Biochemist: An arginine on a target strand, met by both oily and acidic binder side chains, marks this site on a histidine phosphatase family protein from an unclassified cyanobacterium.

The target sequence is: MKLAKFKDYPFQSDVQLLFIRHAESIGNWEKRILGQCQDKNELTACGQEQAQCLSWRLKTHFPPPTHVYTSPLIRAVQTATIVINGLREENINPPMIQDADLQELNAGILQGLTWTEAQQKYPQLCHRLESQLTWIPIPGGESLQSARHRAQQFITRLLNQHDNDSILWVITHGGFLPYLVSALWGGERVLGFSAGYASVFELWIEQTHWFLRDGNQYNSQLWQIRRFND

The starting 83-residue minibinder is: GKYKVDLRLYDNDKYVLKIDITKIDDGDKRKIKVVIRPLDSDDDDDDDDDLLDPLIKVLLRSDDDDFDIADIIKALIQLLFPK

The two are predicted to dock like this:
């Protein structure tokens, strides 16, 4: 099997997707397990600088977006707002759409705790989380099946609402990104990875054949990964 | 410089593969090393410390190609996700 660069073939353009992890928030700086926490979770000064740098990179190296989607959690909304303000300085005004399916994984009873606090309150759970390679359910938290489902729901809606030539920026969270990216190929497999603050994952997807669900979505001429954790 | 990516494949919420990608920029050529370790091995008796499938090694090493981490991740997805 040979790797091919899709930008060199004569096919029509694709949906261009940028998945972006939000910039550093106070909870990240405090090393808290944030999940879907809202309180006291604005961007840090460093996070604001990361988002400003991201805004400059996006304006300089990418075509302007047709739409910007964001998780409704404040740390993602603030990142998206800084990015959109940079576009508005260039008289580019895409809609910003908040979508609850873009939220971070729900970490249940661990939400809001630092790892040290979690170890003190739930020592057996934390020991299992540190020592086992298999997913460990967190009480009150989101199952892997739930995360896969809402990622699939978001991707399906996104690709139903936008044709080829659309340029879509999606600001979300480090824990949810693997599910979102993996949903492009469907099934029950997830490719887990770490994402940096304000990092960019660029994927191009030929939208019409994605819906055929008869294996065409695995055709290497119909999708590209152009950036991964950049 | 040296650049590493750690990937983990989950199937039905079970971690089944660890994939380590190392990119080394050495002289005028890039070297890319991919190590794939199934979880069902008892792990780390590493007499075979970079057990890349020889076919995958050939596909991922080229003097004339502009492969990067994104290209490698695409190839891995094509191999690892069912059709």
């Amino acid at each position: 099997m040979k790797l091919a660069k899709f930008k060199d073939y004569p096919f029509q353009s694709d949906v261009q997707l940028l998945f972006i992890r939000h910039a550093e928030s106070i909870g990240n700086w405090e090393k808290r397990i944030l999940g879907q926490c809202q309180d006291k979770n604005e961007l840090t000064a460093c996070g604001q600088e990361q988002a400003q740098c991201l805004s400059w990179r996006l304006k300089t190296h990418f075509p302007p977006p047709t739409h910007v989607y964001t998780s409704p959690l404040i740390r993602a909304v603030q990142t998206a707002t800084i990015v959109i303000n940079g576009l508005r300085e260039e008289n580019i005004n895409p809609p910003m759409i908040q979508d609850a399916d873009l939220q971070e994984l729900n970490a249940g009873i661990l939400q809001g705790l630092t790892w040290t606090e979690a170890q003190q309150k739930y020592p057996q759970l934390c020991h299992r989380l540190e020592s086992q390679l298999t997913w460990i359910p967190i009480p009150g938290g989101e199952s892997l099946q739930s995360a896969r489902h809402r990622a699939q729901q978001f991707i399906t809606r996104l690709l139903n609402q936008h044709d080829n030539d659309s340029i879509l920026w999606v600001i979300t969270h480090g824990g949810f990104l693997p599910y979102l990216v993996s949903a492009l190929w469907g099934g029950e497999r997830v490719l887990g990875f770490s994402a940096g603050y304000a990092s960019v994952f660029e994927l191009w997807i030929e939208q019409t054949h994605w819906f055929l669900r008869d294996g065409n979505q695995y055709n290497s001429q119909l999708w590209q990964i152009r950036r991964f954790n950049d | 410089g040296k650049y590493k990516v750690d990937l983990r494949l989950y199937d039905n919420d079970k971690y089944v593969l660890k994939i380590d990608i190392t990119k080394i920029d050495d002289g005028d050529k890039r070297k890319i090393k991919v190590v794939i370790r199934p979880l069902d091995s008892d792990d780390d008796d590493d007499d075979d410390d970079d057990l890349l499938d020889p076919l995958i090694k050939v596909l991922l090493r080229s003097d004339d190609d502009d492969f990067d981490i994104a290209d490698i991740i695409k190839a891995l997805i094509q191999l690892l996700f069912p059709k």

How do they fit together?

Structural biologist: The structures are computed, and every outcome comes from comparing predicted interfaces, not from measurement. That arginine is target R189. The binder's first strand pairs with the target backbone around it, while the binder's helix and tail cover a largely hydrophobic surface including target W185, W223, I225 and F228. Each mutant is compared with the parent sequence, the best design so far.

Biochemist: What does N12V/F81D do?

Structural biologist: It is predicted to be very harmful, with no reliable bound structure. In the parent sequence, binder N12 hydrogen-bonds to target E188, and the tail's F81 nestles among target S182, W185, R189 and L191. Aspartate probably suits that greasy pocket poorly, though losing the asparagine may also matter.

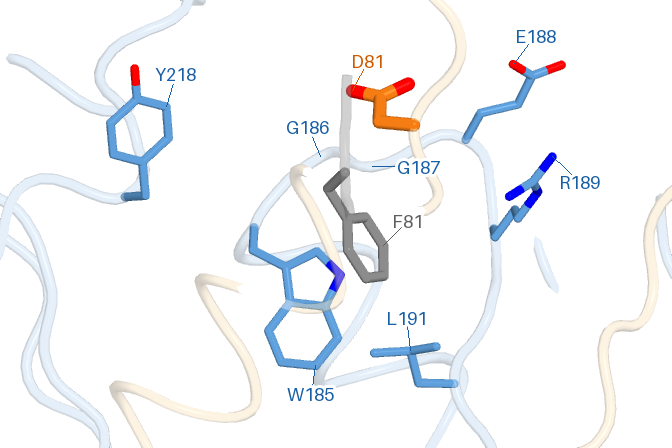
F81D, with the old side chain gray, the new one orange and target residues, including W185, R189 and L191, blue. Throughout, dashed lines are the polar contacts of just the one model drawn; the text counts only contacts that most of the models share.

Biochemist: And Y10V/Q78L, in the first strand and helix?

Structural biologist: A large predicted loss. Binder Y10 pairs its backbone with target V190, while binder Q78 rests against target S220 and W223. Valine could keep that backbone bond in principle, but the mutant has no dependable placement, so the cause is unclear.

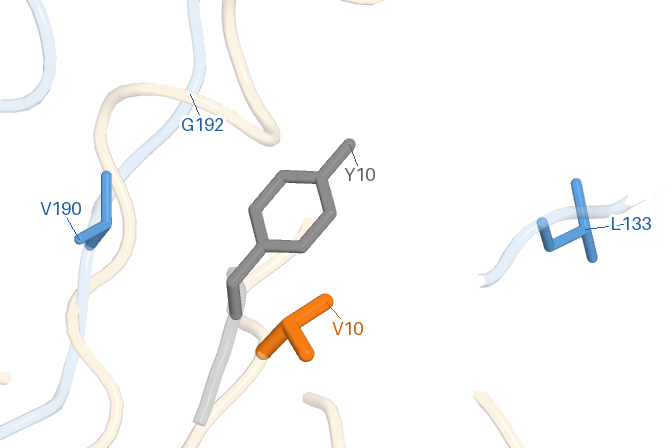
Y10V overlaid on the parent's pose, near target L133, V190 and G192.

Biochemist: What about D11A/L39A?

Structural biologist: Predicted binding is sharply reduced, and the docking becomes uncertain. D11, on the binder's first strand, forms a salt bridge with target R189, and binder loop residue L39 touches target L133. Alanines remove both the charge and the hydrophobic reach, and either could account for it.

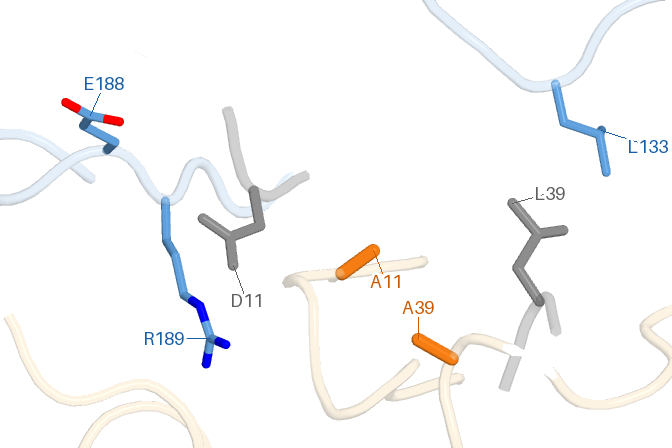
D11A/L39A overlaid on the parent's pose, with target L133, E188 and R189.

Biochemist: How does Y10R/Q78L fare?

Structural biologist: It too is predicted to be very harmful. Neither the pairing with target V190 nor the packing on target W223 can be placed reliably. Since Q78L accompanies both valine and arginine at binder position 10, it could underlie both results, as could losing the tyrosine.

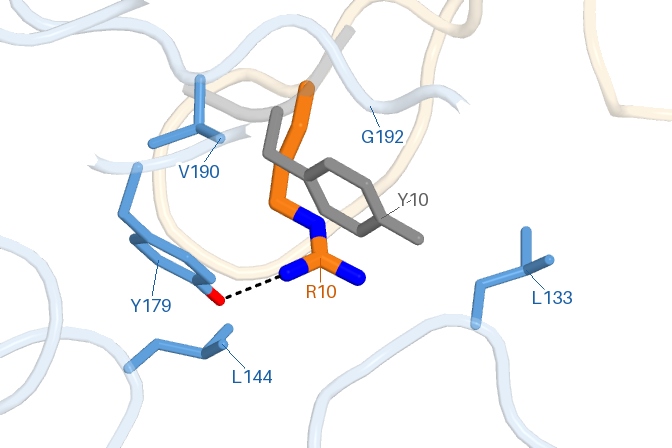
Y10R among target L133, L144, Y179, V190 and G192.

Biochemist: And Y10E/K83M?

Structural biologist: Another large predicted loss, without a trustworthy complex. The binder's terminal K83 normally lies against target Y218; methionine keeps a long side chain but drops the charge. Glutamate favors strands less than tyrosine and might weaken the pairing with target V190, but the swaps aren't separated.

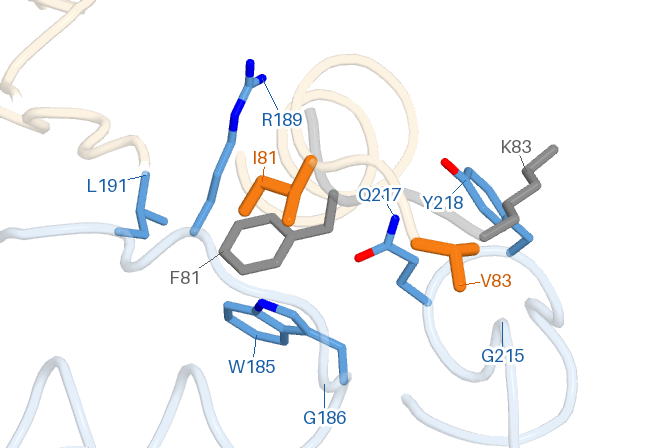
F81I/K83V near target W185, R189, L191 and Y218.

Biochemist: Taking the mutants in their proper order, F81I/K83V comes just before that one. What does it do?

Structural biologist: Predicted binding is greatly reduced, with no settled arrangement. Isoleucine remains hydrophobic, but may not fill the space beside target W185 and L191 as a flat ring does. Valine also shortens the binder's reach toward target Y218.

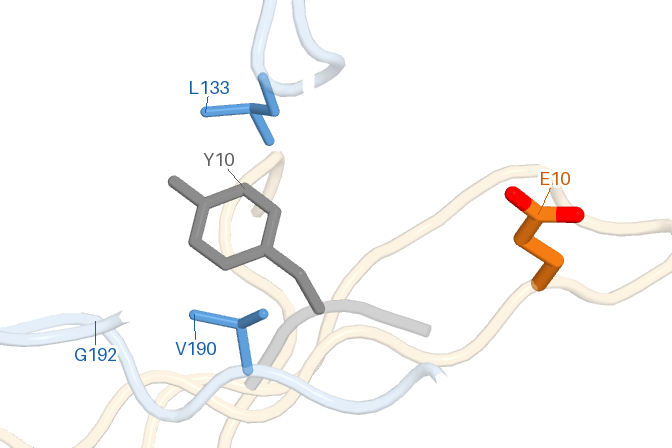
Y10E overlaid on the parent's pose, beside target L133, V190 and G192.

Biochemist: What happens with Y15R/K83D?

Structural biologist: The predicted loss is large, and the binder's position is unresolved. Y15, on its second strand, normally leans on target L133, and arginine may be a poorer partner for leucine. Aspartate meanwhile shortens the side chain next to target Y218 and reverses its charge.

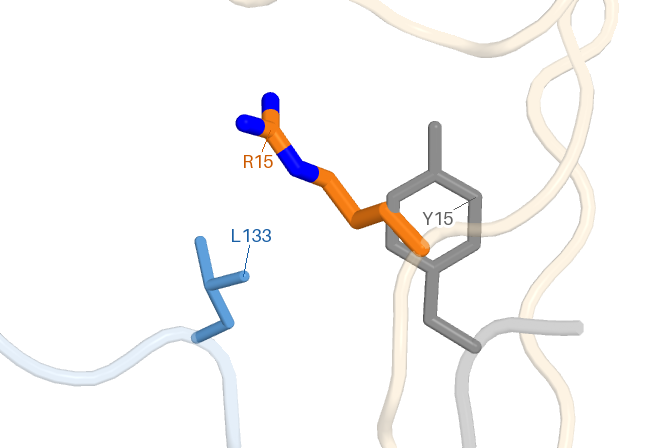
Y15R beside target L133.

Biochemist: And I73A/Q78L, both in the helix?

Structural biologist: That pair is predicted to be very harmful, leaving no clear binding mode. Binder I73 fits against target I225 and F228, where alanine would probably leave a gap. With Q78L present again, though, the alanine can't take sole blame.

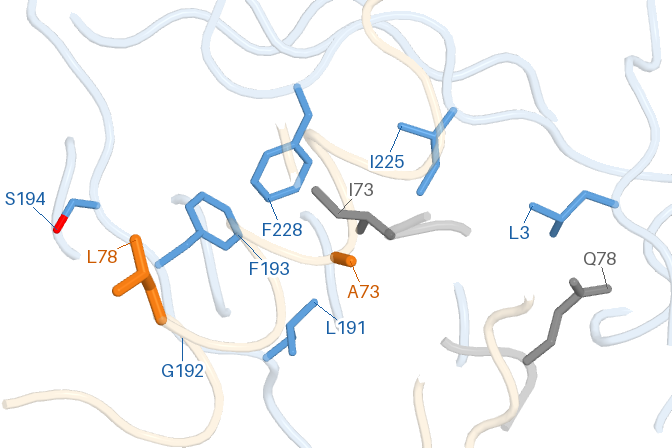
I73A/Q78L overlaid on the parent's pose, with target L3, L191, I225 and F228.

Biochemist: How about L9N/D13R?

Structural biologist: Predicted binding is strongly reduced. Binder L9 lies along target R189, and binder D13 sits in a loop by target L144. Asparagine gives up nonpolar surface, and arginine might be repelled by nearby target R148. Without a credible mutant complex, both remain inferences.

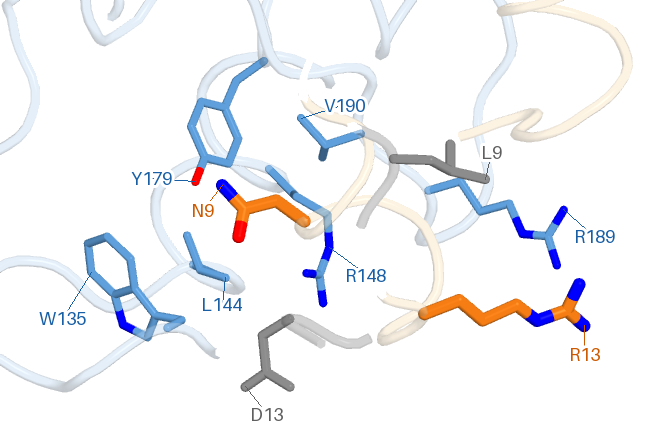
L9N/D13R overlaid on the parent's pose, near target W135, L144, R148 and R189.

Biochemist: What does D6L/L9D do to the first strand?

Structural biologist: It brings a large predicted loss and uncertain docking. Binder D6 only grazes target G192 and F193, whereas binder L9 packs against target R189. An acid beside arginine sounds attractive, but leucine's packing may be worth more, which would also fit the mutant containing L9N.

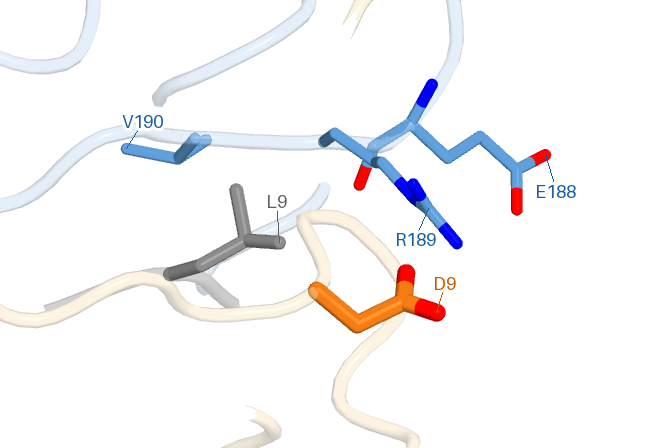
L9D overlaid on the parent's pose, beside target E188, R189 and V190.

Biochemist: And L7F/N12L?

Structural biologist: This mutant is predicted to be very harmful and can't be positioned with confidence. Binder L7 sits against target L191 and F228, where phenylalanine might be too bulky. Leucine at binder position 12, like valine earlier, has no side-chain hydrogen bond to offer target E188.

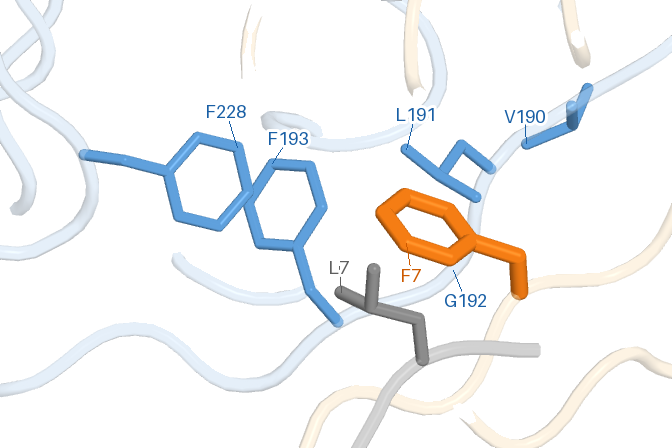
L7F overlaid on the parent's pose, near target L191, F193 and F228.

Biochemist: What about A75R/F81L?

Structural biologist: Predicted binding is reduced, less severely than before, though the complex is still doubtful. The binder helix's small A75 touches target L3, an awkward spot perhaps for arginine. Leucine may partly replace phenylalanine beside target W185, but different companion swaps prevent a clean comparison with isoleucine or aspartate.

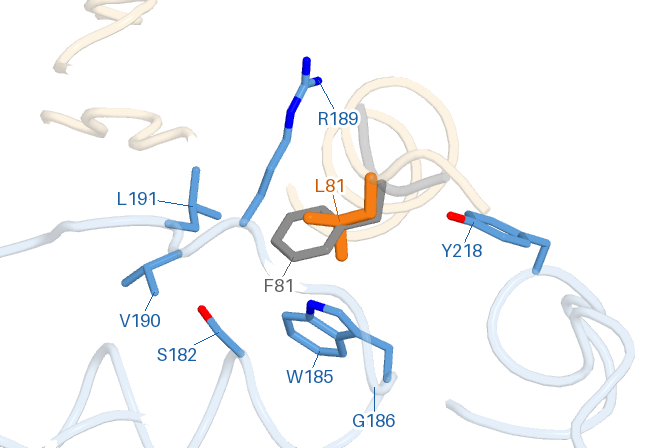
F81L among target S182, W185, R189 and L191.

Biochemist: How does V5L/I73V fare?

Structural biologist: It is a predicted gain, and replaces the starting design as the parent sequence. Binder V5 has no consistent target contact, whereas L5 reaches target F228. Binder V73 keeps isoleucine's contacts with target I225 and F228, and binder K74 now also touches target I225. Hydrophobic packing may be snugger overall, though neither swap is tested alone.

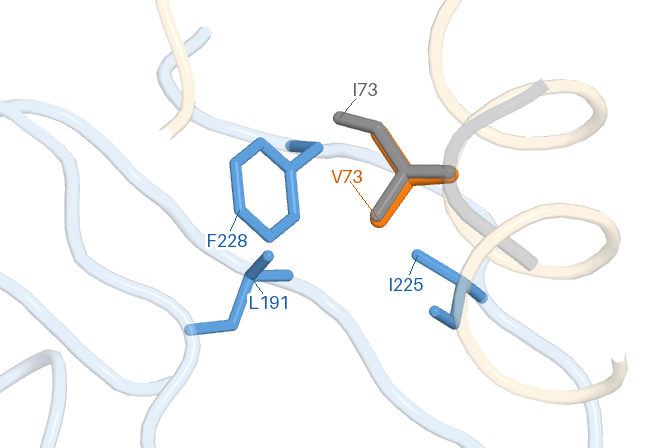
I73V beside target L191, I225 and F228.

Biochemist: And L5Y/D13G?

Structural biologist: Predicted binding is improved, so both swaps carry forward. Binder D13, which in the parent sequence touches target L144 and forms a salt bridge with target R148, gives way to a glycine whose backbone hydrogen-bonds to that of target W135. Glycine's flexibility may let the loop settle there. Binder N12 gains a hydrogen bond to target R148, and binder I69 now meets target F228.

There are apparent costs: binder Y5 has no stable target contact, binder I77 loses target L191, and binder D11 approaches the like-charged target E188. The gain belongs to the pair.

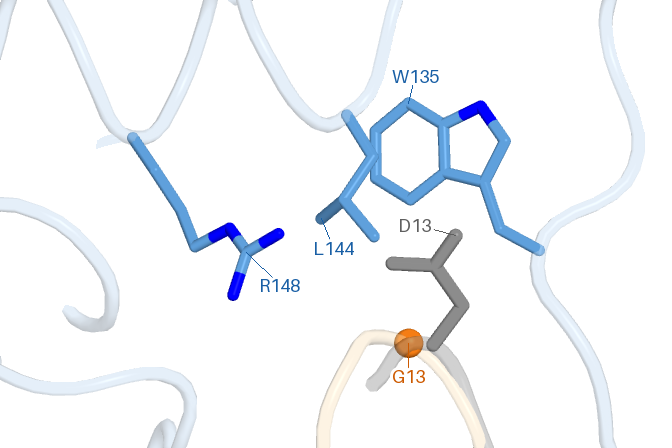
D13G near target W135, L144 and R148.

Biochemist: What about Y5L/K83Q?

Structural biologist: A large predicted loss, with no convincing bound arrangement. Binder Y5 makes no lasting target contact, and leucine there is tolerated in an earlier parent. That casts suspicion on losing the binder lysine against target Y218, although leucine could behave differently alongside binder G13.

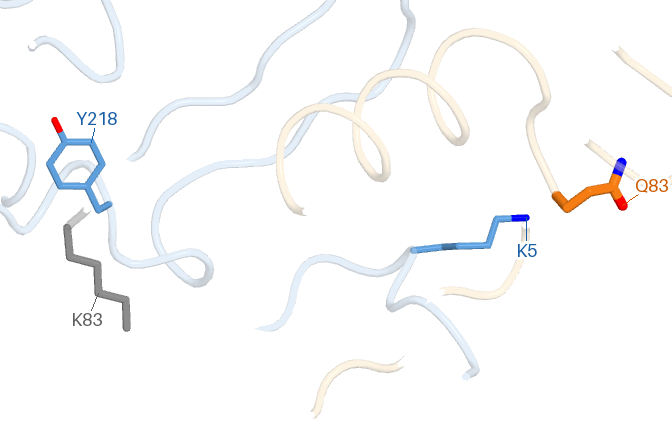
K83Q overlaid on the parent's pose, with target K5 and Y218.

Biochemist: Which design comes out best?

Structural biologist: The one carrying V5Y/D13G/I73V relative to the start. Its predicted binding is greatly improved, and its interface is modelled with confidence.

Its sequence is: GKYKYDLRLYDNGKYVLKIDITKIDDGDKRKIKVVIRPLDSDDDDDDDDDLLDPLIKVLLRSDDDDFDIADIVKALIQLLFPK

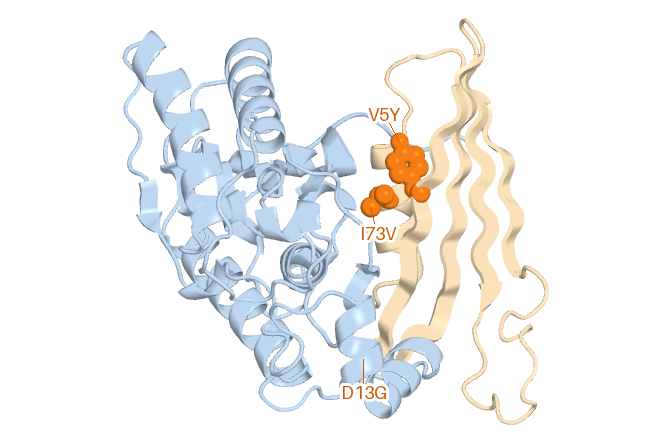
The whole final complex, with the target pale blue, the binder pale orange and side chains that differ from the start as orange spheres.

Biochemist: So what does this target want from a binder?

Structural biologist: The predictions favor a strand paired with the backbone of target E188, V190 and G192, followed by a glycine that reaches target W135. Along that binder strand, they favor leucine at 7 for target F228, leucine at 9 and aspartate at 11 for target R189, and a hydrogen-bonding asparagine at 12. Binder Y15 and L39 cover target L133.

On the binder helix, they favor medium-sized hydrophobic residues at 69, 73 and 77, with K74 and Q78 supplying packing and hydrogen bonds around target S220 and W223. The tail does best with phenylalanine at 81 beside target W185 and lysine at 83 against target Y218.

Because the swaps come in pairs, single-position preferences remain inferences. Still, the predictions argue against putting polar or charged groups at the hydrophobic contacts, trimming those side chains to alanine, or replacing binder Y10, N12, Q78, F81 or K83.